# Fitting a helical minibinder to ribosomal protein uL23

The starting design is a 93-residue minibinder that lays its first helix across large ribosomal subunit protein uL23 from Candidatus Paceibacterota, with helices 2 and 4 adding side contacts. All structures and outcomes here are computed rather than measured, and real binding may differ.

Target: MQTFAITKPVVTEKTYRLASSQNAYTFEVSTNVTKNQIKQAIEEIFSVTVVAVRTLMYQSRSKRVGKKRLLSQKTKKKRAVVTLKSGDSIDLFNLSSKEKSA

Starting binder: NRFLARMYFIFNTYVVEREESDDPEYIARLRRILSRDFEREFNLMRREIPNLSREIVDIHRRVLRAMRNPRTSLRTLRRLRRELERVIRRAEQ

In silico complex, binder last:
């Protein structure tokens, strides 16, 4: 149930700065999940303690979905910003910069 | 089972990025990193849980092979995701 609540990490320059400055990690999540379900999923997946969850809805259409002109559907997505207890961290994949300052 | 949860998270990330990104260099980088991380989580699980079910061992091999092959279709990836979900649900009963 909670295992499938988290869709993927959101790793950008902005979200990386949030992780380092506020210990807050950003994930795309299923639109049907609550903050408590997100908290429980993150705690289970990453073995951390979550102290706060913020969610927001947004629309994303950066990918190709068939023919663009014939598809007017917009996909609503949900994003969660999860703040961890001091001392906890999540090692999100080294997906962005090839020469990160650690 | 947190190992299975992490394995699913890793594989689903790859499937979703294959659906959403048109950048082949980014996808190639993800393929290398995520397949390595997926294999690492399975190996950690095997060390901690003796006598994993044949079903878990089989699905892990099939998913890993599919992730490593850049020509694996999105349809195949989605099918394997559903199969992995079923295996995880059975293991969590």
């Amino acid at each position: 149930m909670q295992t499938f609540a988290i869709t993927k990490p959101v790793v950008t320059e902005k979200t990386y700065r949030l992780a380092s400055s506020q210990n807050a990690y950003t994930f795309e999540v299923s639109t049907n999940v609550t903050k408590n379900q997100i908290k429980q999923a993150i705690e289970e997946i990453f073995s951390v303690t979550v102290v706060a969850v913020r969610t927001l809805m947004y629309q994303s259409r950066s990918k190709r979905v068939g023919k663009k002109r014939l598809l007017s559907q917009k996909t609503k997505k949900k994003r969660a910003v999860v703040t961890l207890k001091s001392g906890d961290s999540i090692d999100l994949f080294n997906l962005s910069s090839k020469e990160k300052s650690a | 089972n947190r190992f299975l949860a992490r394995m699913y998270f890793i594989f689903n990330t790859y499937v979703v990025e294959r659906e959403e990104s048109d950048d082949p260099e980014y996808i190639a980088r993800l393929r290398r990193i995520l397949s390595r991380d997926f294999e690492r989580e399975f190996n950690l699980m095997r060390r901690e849980i003796p006598n994993l079910s044949r079903e878990i061992v089989d699905i892990h091999r099939r998913v890993l092979r599919a992730m490593r092959n850049p020509r694996t279709s999105l349809r195949t990836l989605r099918r394997l995701r559903r199969e992995l979900e079923r295996v995880i649900r059975r293991a969590e009963q």

On helix 1, binder Phe9 nestles among target Ile6, Lys8, Pro9, Phe27, Phe46 and Phe93. Helix 2 covers target Phe93 and Leu95, while helix 4 meets target Phe4. Each candidate is built from and compared with the baseline, the best design so far.

## Around target Phe4, Phe93 and Thr3

Tyr8Val shrinks a helix 1 side chain that rests against target Phe4. Predicted affinity goes down, so Tyr8 stays. Valine still reaches Phe4, but binder Ile88 no longer does, suggesting that the larger ring helps organize this patch.

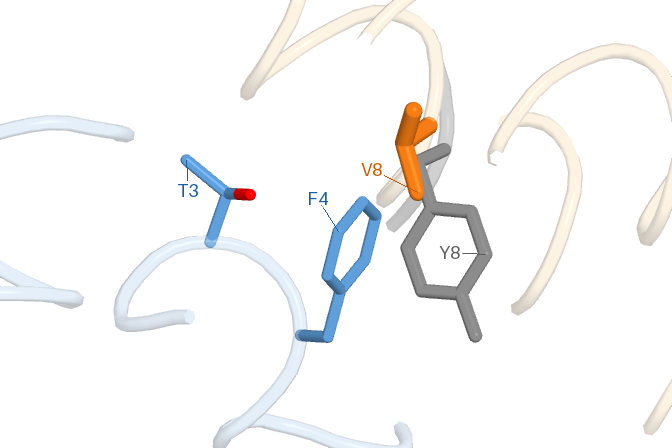
Tyr8Val beside target Thr3 and Phe4, with the old side chain gray, the new one orange and target residues blue. Here and below, any dashes link polar atoms that lie close in one sampled model; only those that persist from model to model count as bonds in the text.

Asp37Glu lengthens a helix 2 acid that touches target Phe93. With this change, the modelled interaction is reinforced, and it becomes the baseline. Glu37 keeps that contact, perhaps more comfortably with its extra methylene. Elsewhere, binder Arg2 meets target Glu44, and binder Glu17 loses its packing against target Lys8 but retains their salt bridge.

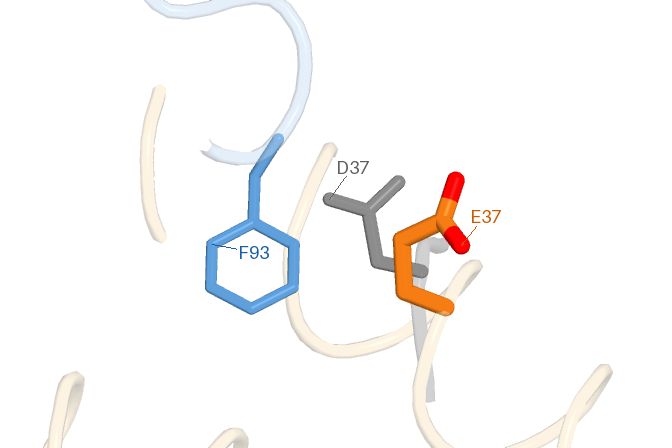
Asp37Glu next to target Phe93.

Glu25Asp + Glu92Met alters a helix 2 residue with no lasting target contact and a helix 4 residue hydrogen-bonded to target Thr3. Edited this way, the binder is expected to bind about as strongly, and the baseline stands. Met92 lies against target Met1 and binder Ala5 gains target Ile45, possibly offsetting the lost hydrogen bond and the lost contact from binder Arg2.

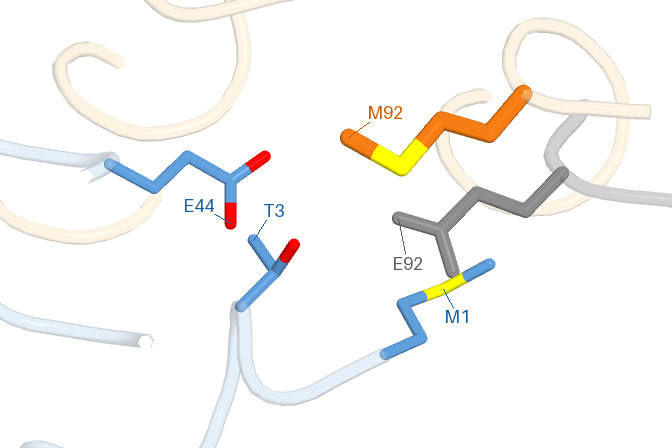
Glu92Met with target Met1, Thr3 and Glu44.

## Along target Thr7 and Lys8, and the flanking patches

Glu20Gly + Leu34Arg + Glu85Gly spans three helices. Binder Glu20 forms salt bridges with target Lys8 and Lys77, Leu34 touches target Phe93, and Glu85 touches target Phe4. What follows is a large predicted impairment, and the candidate is dropped. No reliable bound arrangement emerges. Lost charge pairs, helix-weakening glycines and a charge on a greasy patch could each contribute.

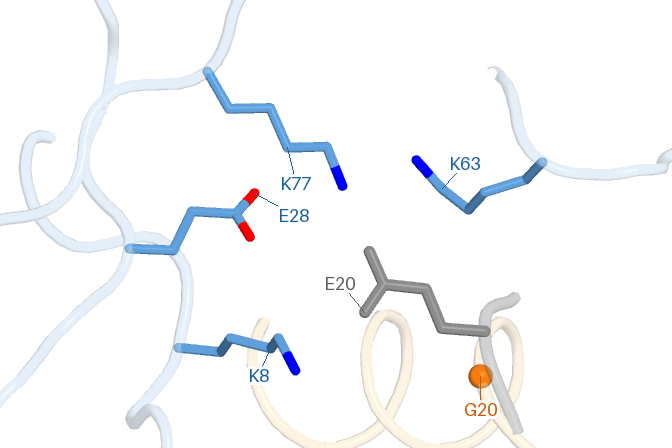
Glu20Gly superimposed on the baseline, near target Lys8, Glu28 and Lys77.

Asn12Leu replaces a helix 1 amide that hydrogen-bonds to the backbone of target Thr7. Predicted association is strongly disfavored relative to the baseline, which keeps Asn12. The variant cannot be placed with confidence. Leucine is similar in size but its side chain cannot hydrogen-bond, so that bond probably helps hold the helix in register.

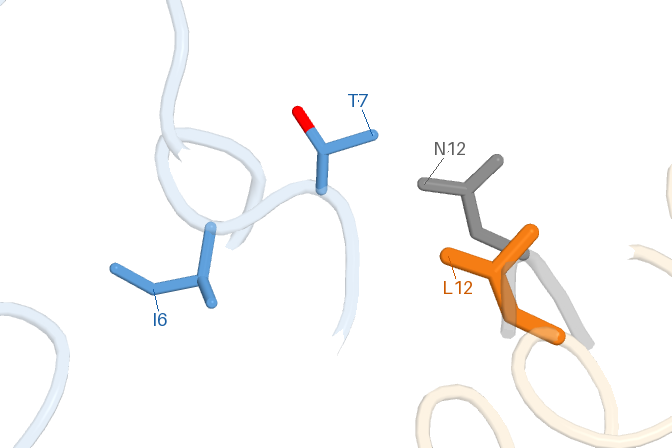
Asn12Leu beside target Ile6 and Thr7.

Glu17Asp + Ile88Leu shortens an acid paired with target Lys8 and reshapes a side chain on target Phe4. This variant is predicted to bind far worse and is set aside. Asp17 keeps the salt bridge and Leu88 touches target Thr3 as well as Phe4, though binder Arg2 and Phe9 lose target Glu44 and Ile45, respectively. These small differences do not readily explain so large a drop.

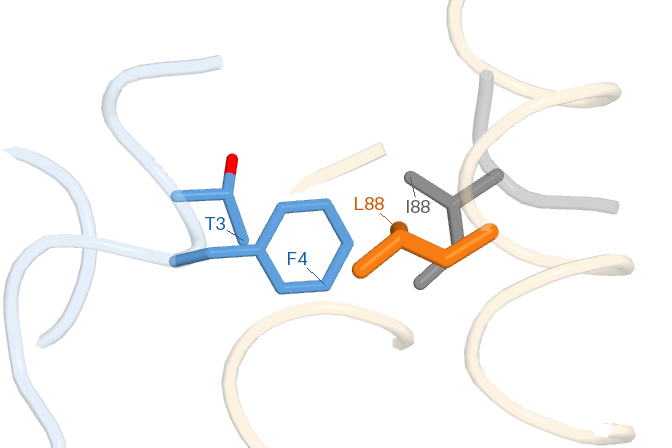
Ile88Leu with target Thr3 and Phe4.

Phe9Trp + Leu34Asn enlarges the ring in the target's central hydrophobic pocket and makes a contact with target Phe93 polar. Computed affinity falls sharply, and neither change is kept. The binder's placement becomes uncertain. Tryptophan may crowd the pocket, or asparagine may suit the aromatic surface poorly.

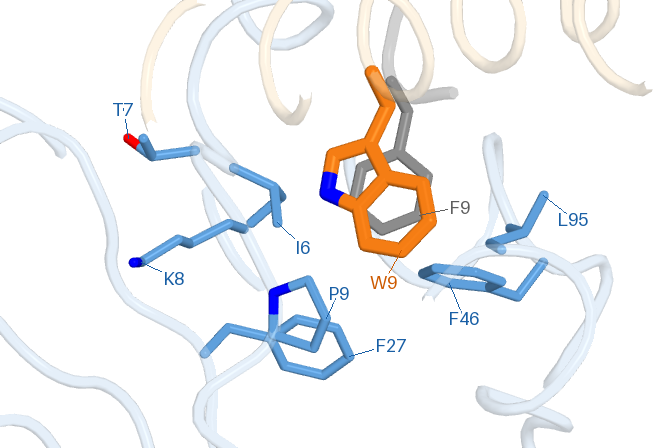
Phe9Trp among target Ile6, Pro9, Phe27 and Phe46.

Glu20Val + Ile33Val + Glu37Arg replaces the acid bridging target Lys8 and Lys77, plus two helix 2 residues on target Phe93. Together, these changes badly undermine the modelled interaction and are discarded. The binder shifts, none of the new side chains holds a contact, and binder Phe9 and Ile10 lose target Ile45 and Phe93, respectively. Disturbing two patches at once probably explains the slippage.

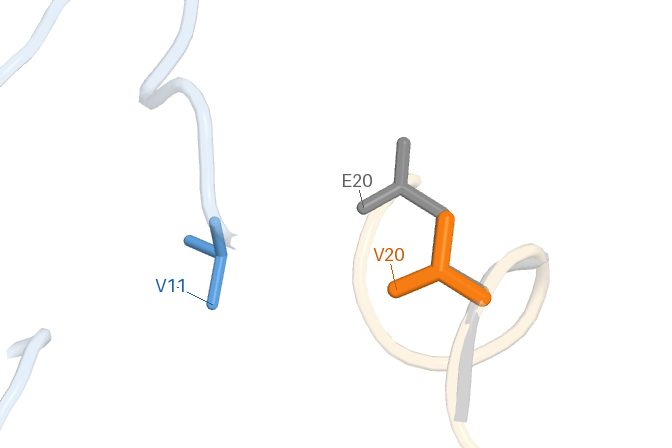
Glu20Val near target Val11, with the two binders superimposed.

Arg2Gln + Tyr8Leu + Phe9Trp alters the helix 1 residues touching target Glu44, Phe4 and the central pocket, respectively. The predicted result is severe impairment, so the baseline holds. There is no trustworthy arrangement to inspect. Both Trp9 candidates behave this way, which casts suspicion on the bigger ring, although neither isolates it.

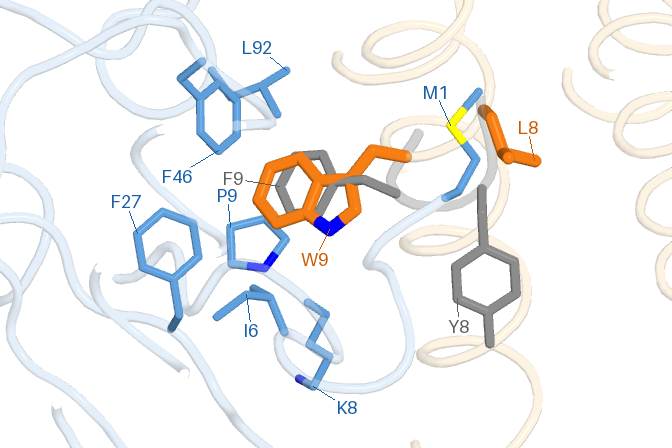
Phe9Trp and Tyr8Leu with target Met1, Ile6, Pro9, Phe27 and Phe46.

Glu17Asn + Leu34Tyr + Glu85His changes a salt-bridge partner of target Lys8 and residues resting on target Phe93 and Phe4. Computed association is heavily disfavored, and the set is dropped. Asn17 only grazes Lys8, Tyr34 meets target Leu95 instead, His85 stays on Phe4, and binder Arg2 gains a hydrogen bond to target Ser47. The missing salt bridge is one plausible cause.

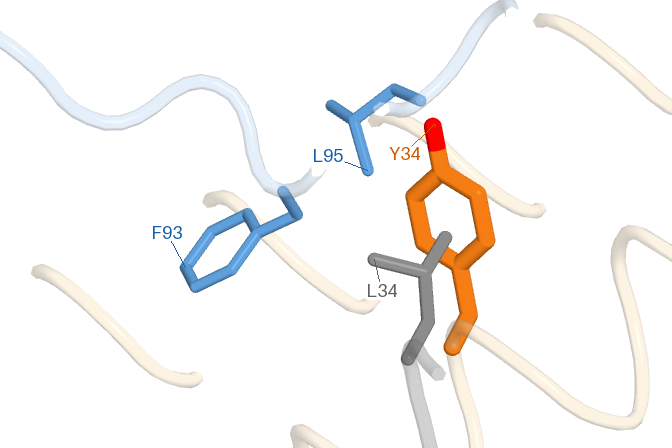
Leu34Tyr beside target Phe93 and Leu95.

## The target's N-terminal stretch and its Phe93 loop

Glu25Ile + Glu92Phe puts hydrophobic groups at a position without steady contacts and at the one hydrogen-bonded to target Thr3. The variant is predicted to bind about as well and is not adopted. Phe92 covers target Met1 and Thr3, while binder Arg2 leaves target Glu44. As with methionine, trading the hydrogen bond for packing seems to break even.

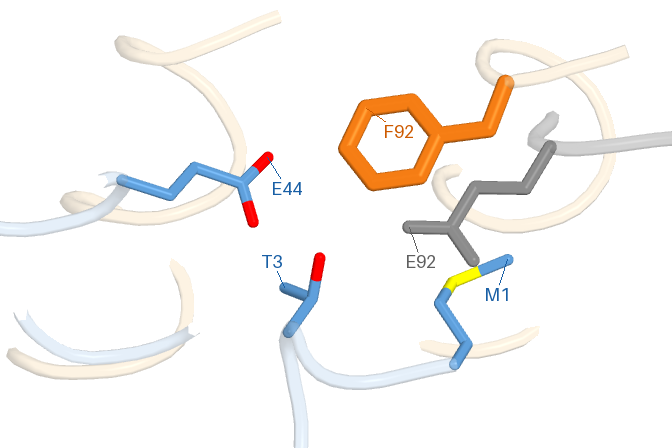
Glu92Phe with target Met1, Thr3 and Glu44.

Tyr8Met + Glu17Gln removes the ring on target Phe4 and neutralizes an acid paired with target Lys8. Predicted affinity drops steeply, so both original residues stay. The complex is too uncertain for its contacts to be read. Glutamine preserves length but cannot form a salt bridge, so lost charge, lost aromatic packing or both may be responsible.

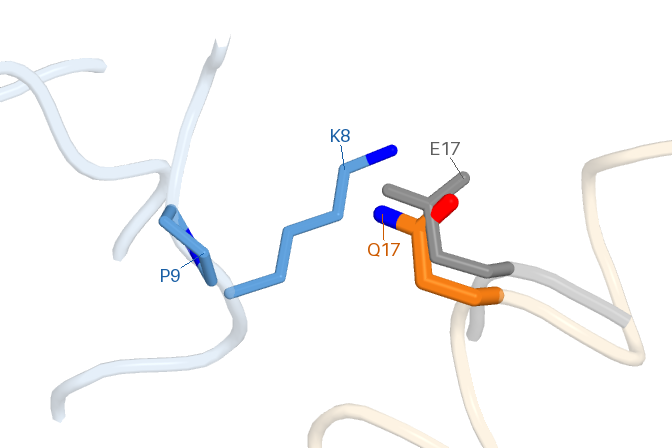
Glu17Gln near target Lys8 and Pro9.

Tyr8Leu, now alone, swaps the ring against target Phe4 for a branched aliphatic group. The change greatly weakens the modelled interaction and is rejected. Leu8 still touches Phe4, and binder Asn12 and Arg81 join it, but binder Ile88 and Arg89 let go. Taken with valine, this suggests that hydrophobicity alone cannot preserve the packing around Phe4.

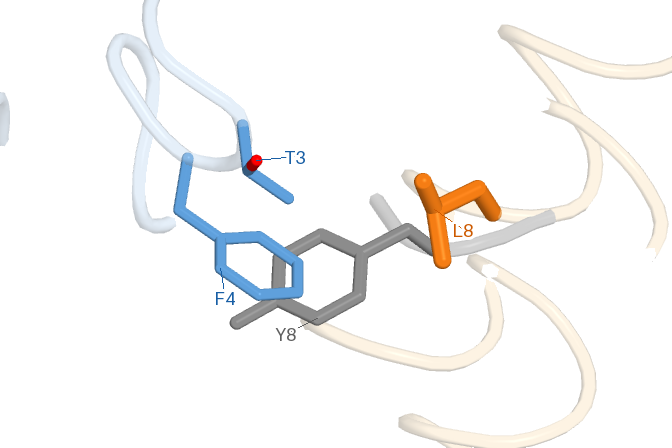
Tyr8Leu beside target Thr3 and Phe4.

Val16Thr + Glu85Lys adds a hydroxyl where helix 1 touches target Lys8 and reverses a charge on target Phe4's helix 4 neighbor. So edited, the binder is expected to hold about as strongly, and the baseline is unchanged. Thr16 contacts target Thr7 and Lys8, Lys85 remains on Phe4, and binder Ile10 loses target Phe93. Shape and aliphatic packing may matter more than polarity at these two positions.

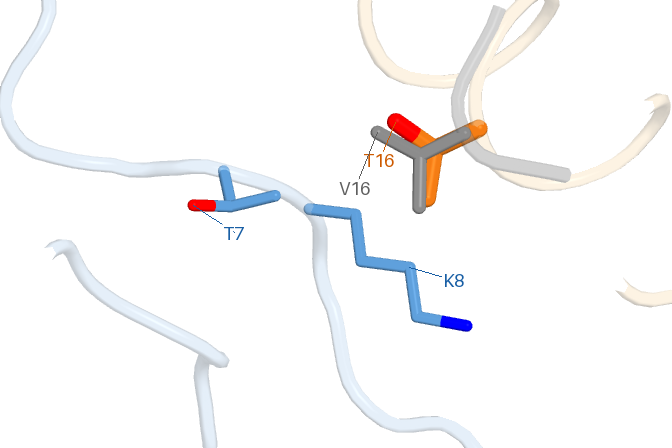
Val16Thr with target Thr7 and Lys8.

Tyr8Phe + Ile33Arg strips the hydroxyl from the ring on target Phe4 and replaces a hydrophobic contact with target Phe93. Predicted binding is impaired, and the pair is left behind. Phe8 retains its contact, and Arg33 lies along target Phe93 and Asn94, hydrogen-bonding to their backbone. Binder Glu92 gains target Met1 as binder Arg2 loses target Glu44. The contacts offer no clear explanation.

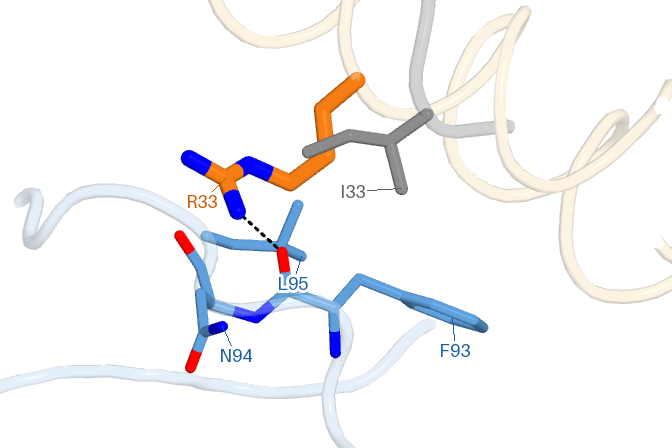
Ile33Arg alongside target Phe93, Asn94 and Leu95.

## The edge at target Glu44

Phe42Gln + Glu92Arg changes a helix 2 residue with no persistent target contact and reverses the charge of the residue bonded to target Thr3. Predicted association is favored, making this the baseline. Arg92 keeps the hydrogen bond and adds a salt bridge to target Glu44, which binder Arg2 now only brushes. Glu92 sits near that same acid in the starting design, so charge complementarity is a likely reason, though Gln42 may contribute.

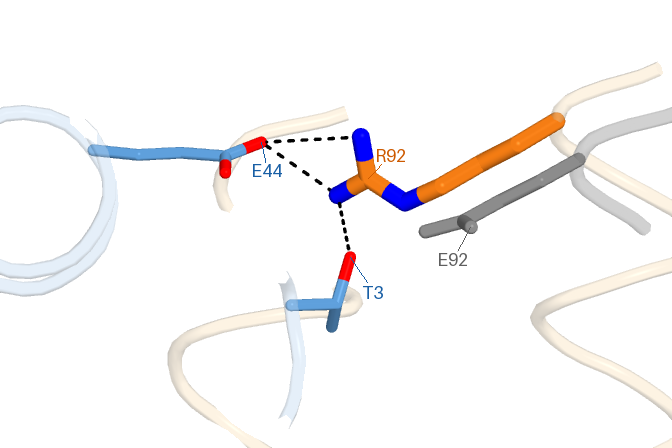
Glu92Arg with target Thr3 and Glu44.

Arg2Ile + Glu37Ala replaces a residue skimming target Glu44 and Ser47 and truncates one resting on target Phe93. This variant is predicted to bind much worse and is not kept. Ile2 remains marginal, Ala37 loses Phe93 and scarcely reaches target Leu95, and binder Arg29 loses a hydrogen bond to target Ser97. The truncation looks the likelier cause.

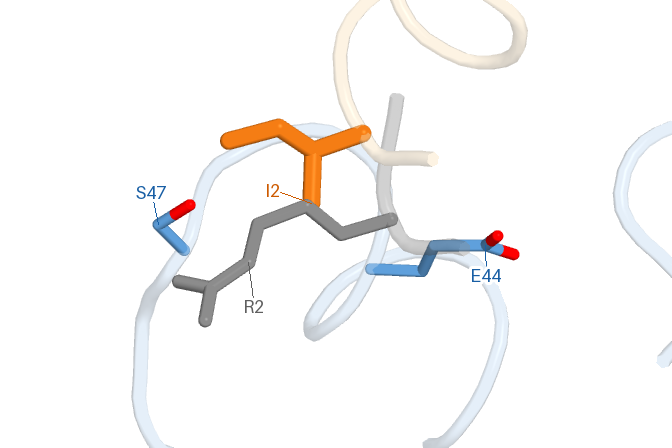
Arg2Ile near target Glu44 and Ser47.

Arg2Ala + Arg6Lys + Leu44Glu trims that same marginal arginine and alters two more binder residues. Arg6 leans on target Ile45 and hydrogen-bonds to its backbone and to target Ser47, while Leu44, on helix 2, has no stable target partner. Predicted affinity goes up, and all three changes are kept. Lys6 stays on Ile45 without the hydrogen bonds, Ala2 hardly touches the target, binder Glu44 makes no lasting contact, and binder Ile88 loses target Thr3. The contacts do not explain the gain.

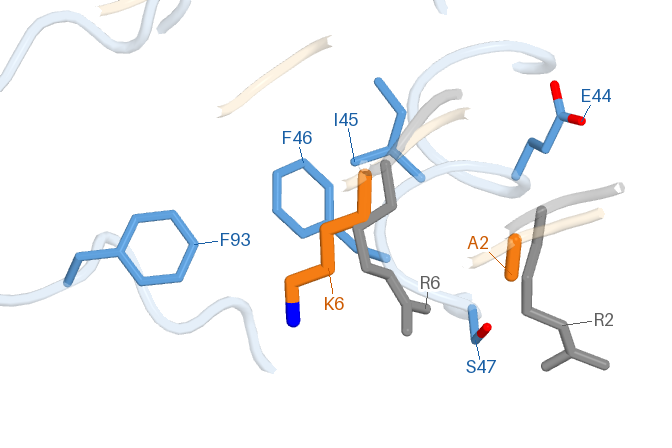
Arg6Lys and Arg2Ala with target Glu44, Ile45 and Ser47.

## The interface as a whole

The best design carries Arg2Ala + Arg6Lys + Asp37Glu + Phe42Gln + Leu44Glu + Glu92Arg. It is predicted to bind far better than the start, with a confidently modelled interface.

Final binder: NAFLAKMYFIFNTYVVEREESDDPEYIARLRRILSREFEREQNEMRREIPNLSREIVDIHRRVLRAMRNPRTSLRTLRRLRRELERVIRRARQ

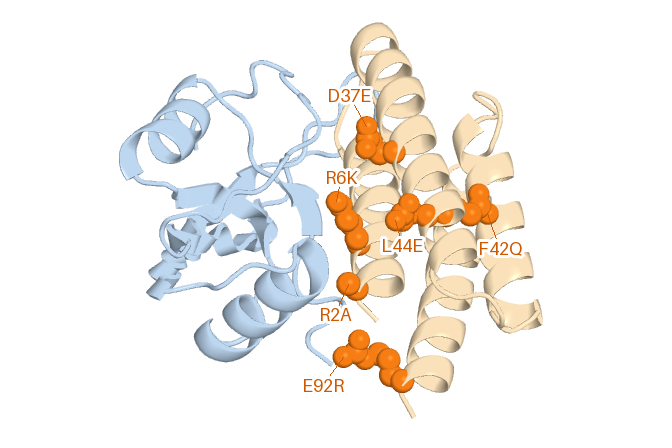
The final complex, with the target pale blue, the binder pale orange and side chains that differ from the start as orange spheres.

The predictions favor a binder whose first helix offers tyrosine at 8 to target Phe4, phenylalanine at 9 to the hydrophobic pocket, asparagine at 12 to the backbone of target Thr7, and glutamates at 17 and 20 to the target's lysines. On the flanks, they favor glutamate at 37 against target Phe93, aliphatic residues at 33 and 34 near target Leu95, and arginine at 92 linking target Thr3 and Glu44. Binder positions 16, 25 and 85 appear to allow some variation.

They disfavor valine or leucine at binder position 8 and leucine at 12, each tested alone. Evidence from combined changes also argues against enlarging Phe9, shortening or neutralizing Glu17 and Glu20, and truncating Glu37 or reversing its charge.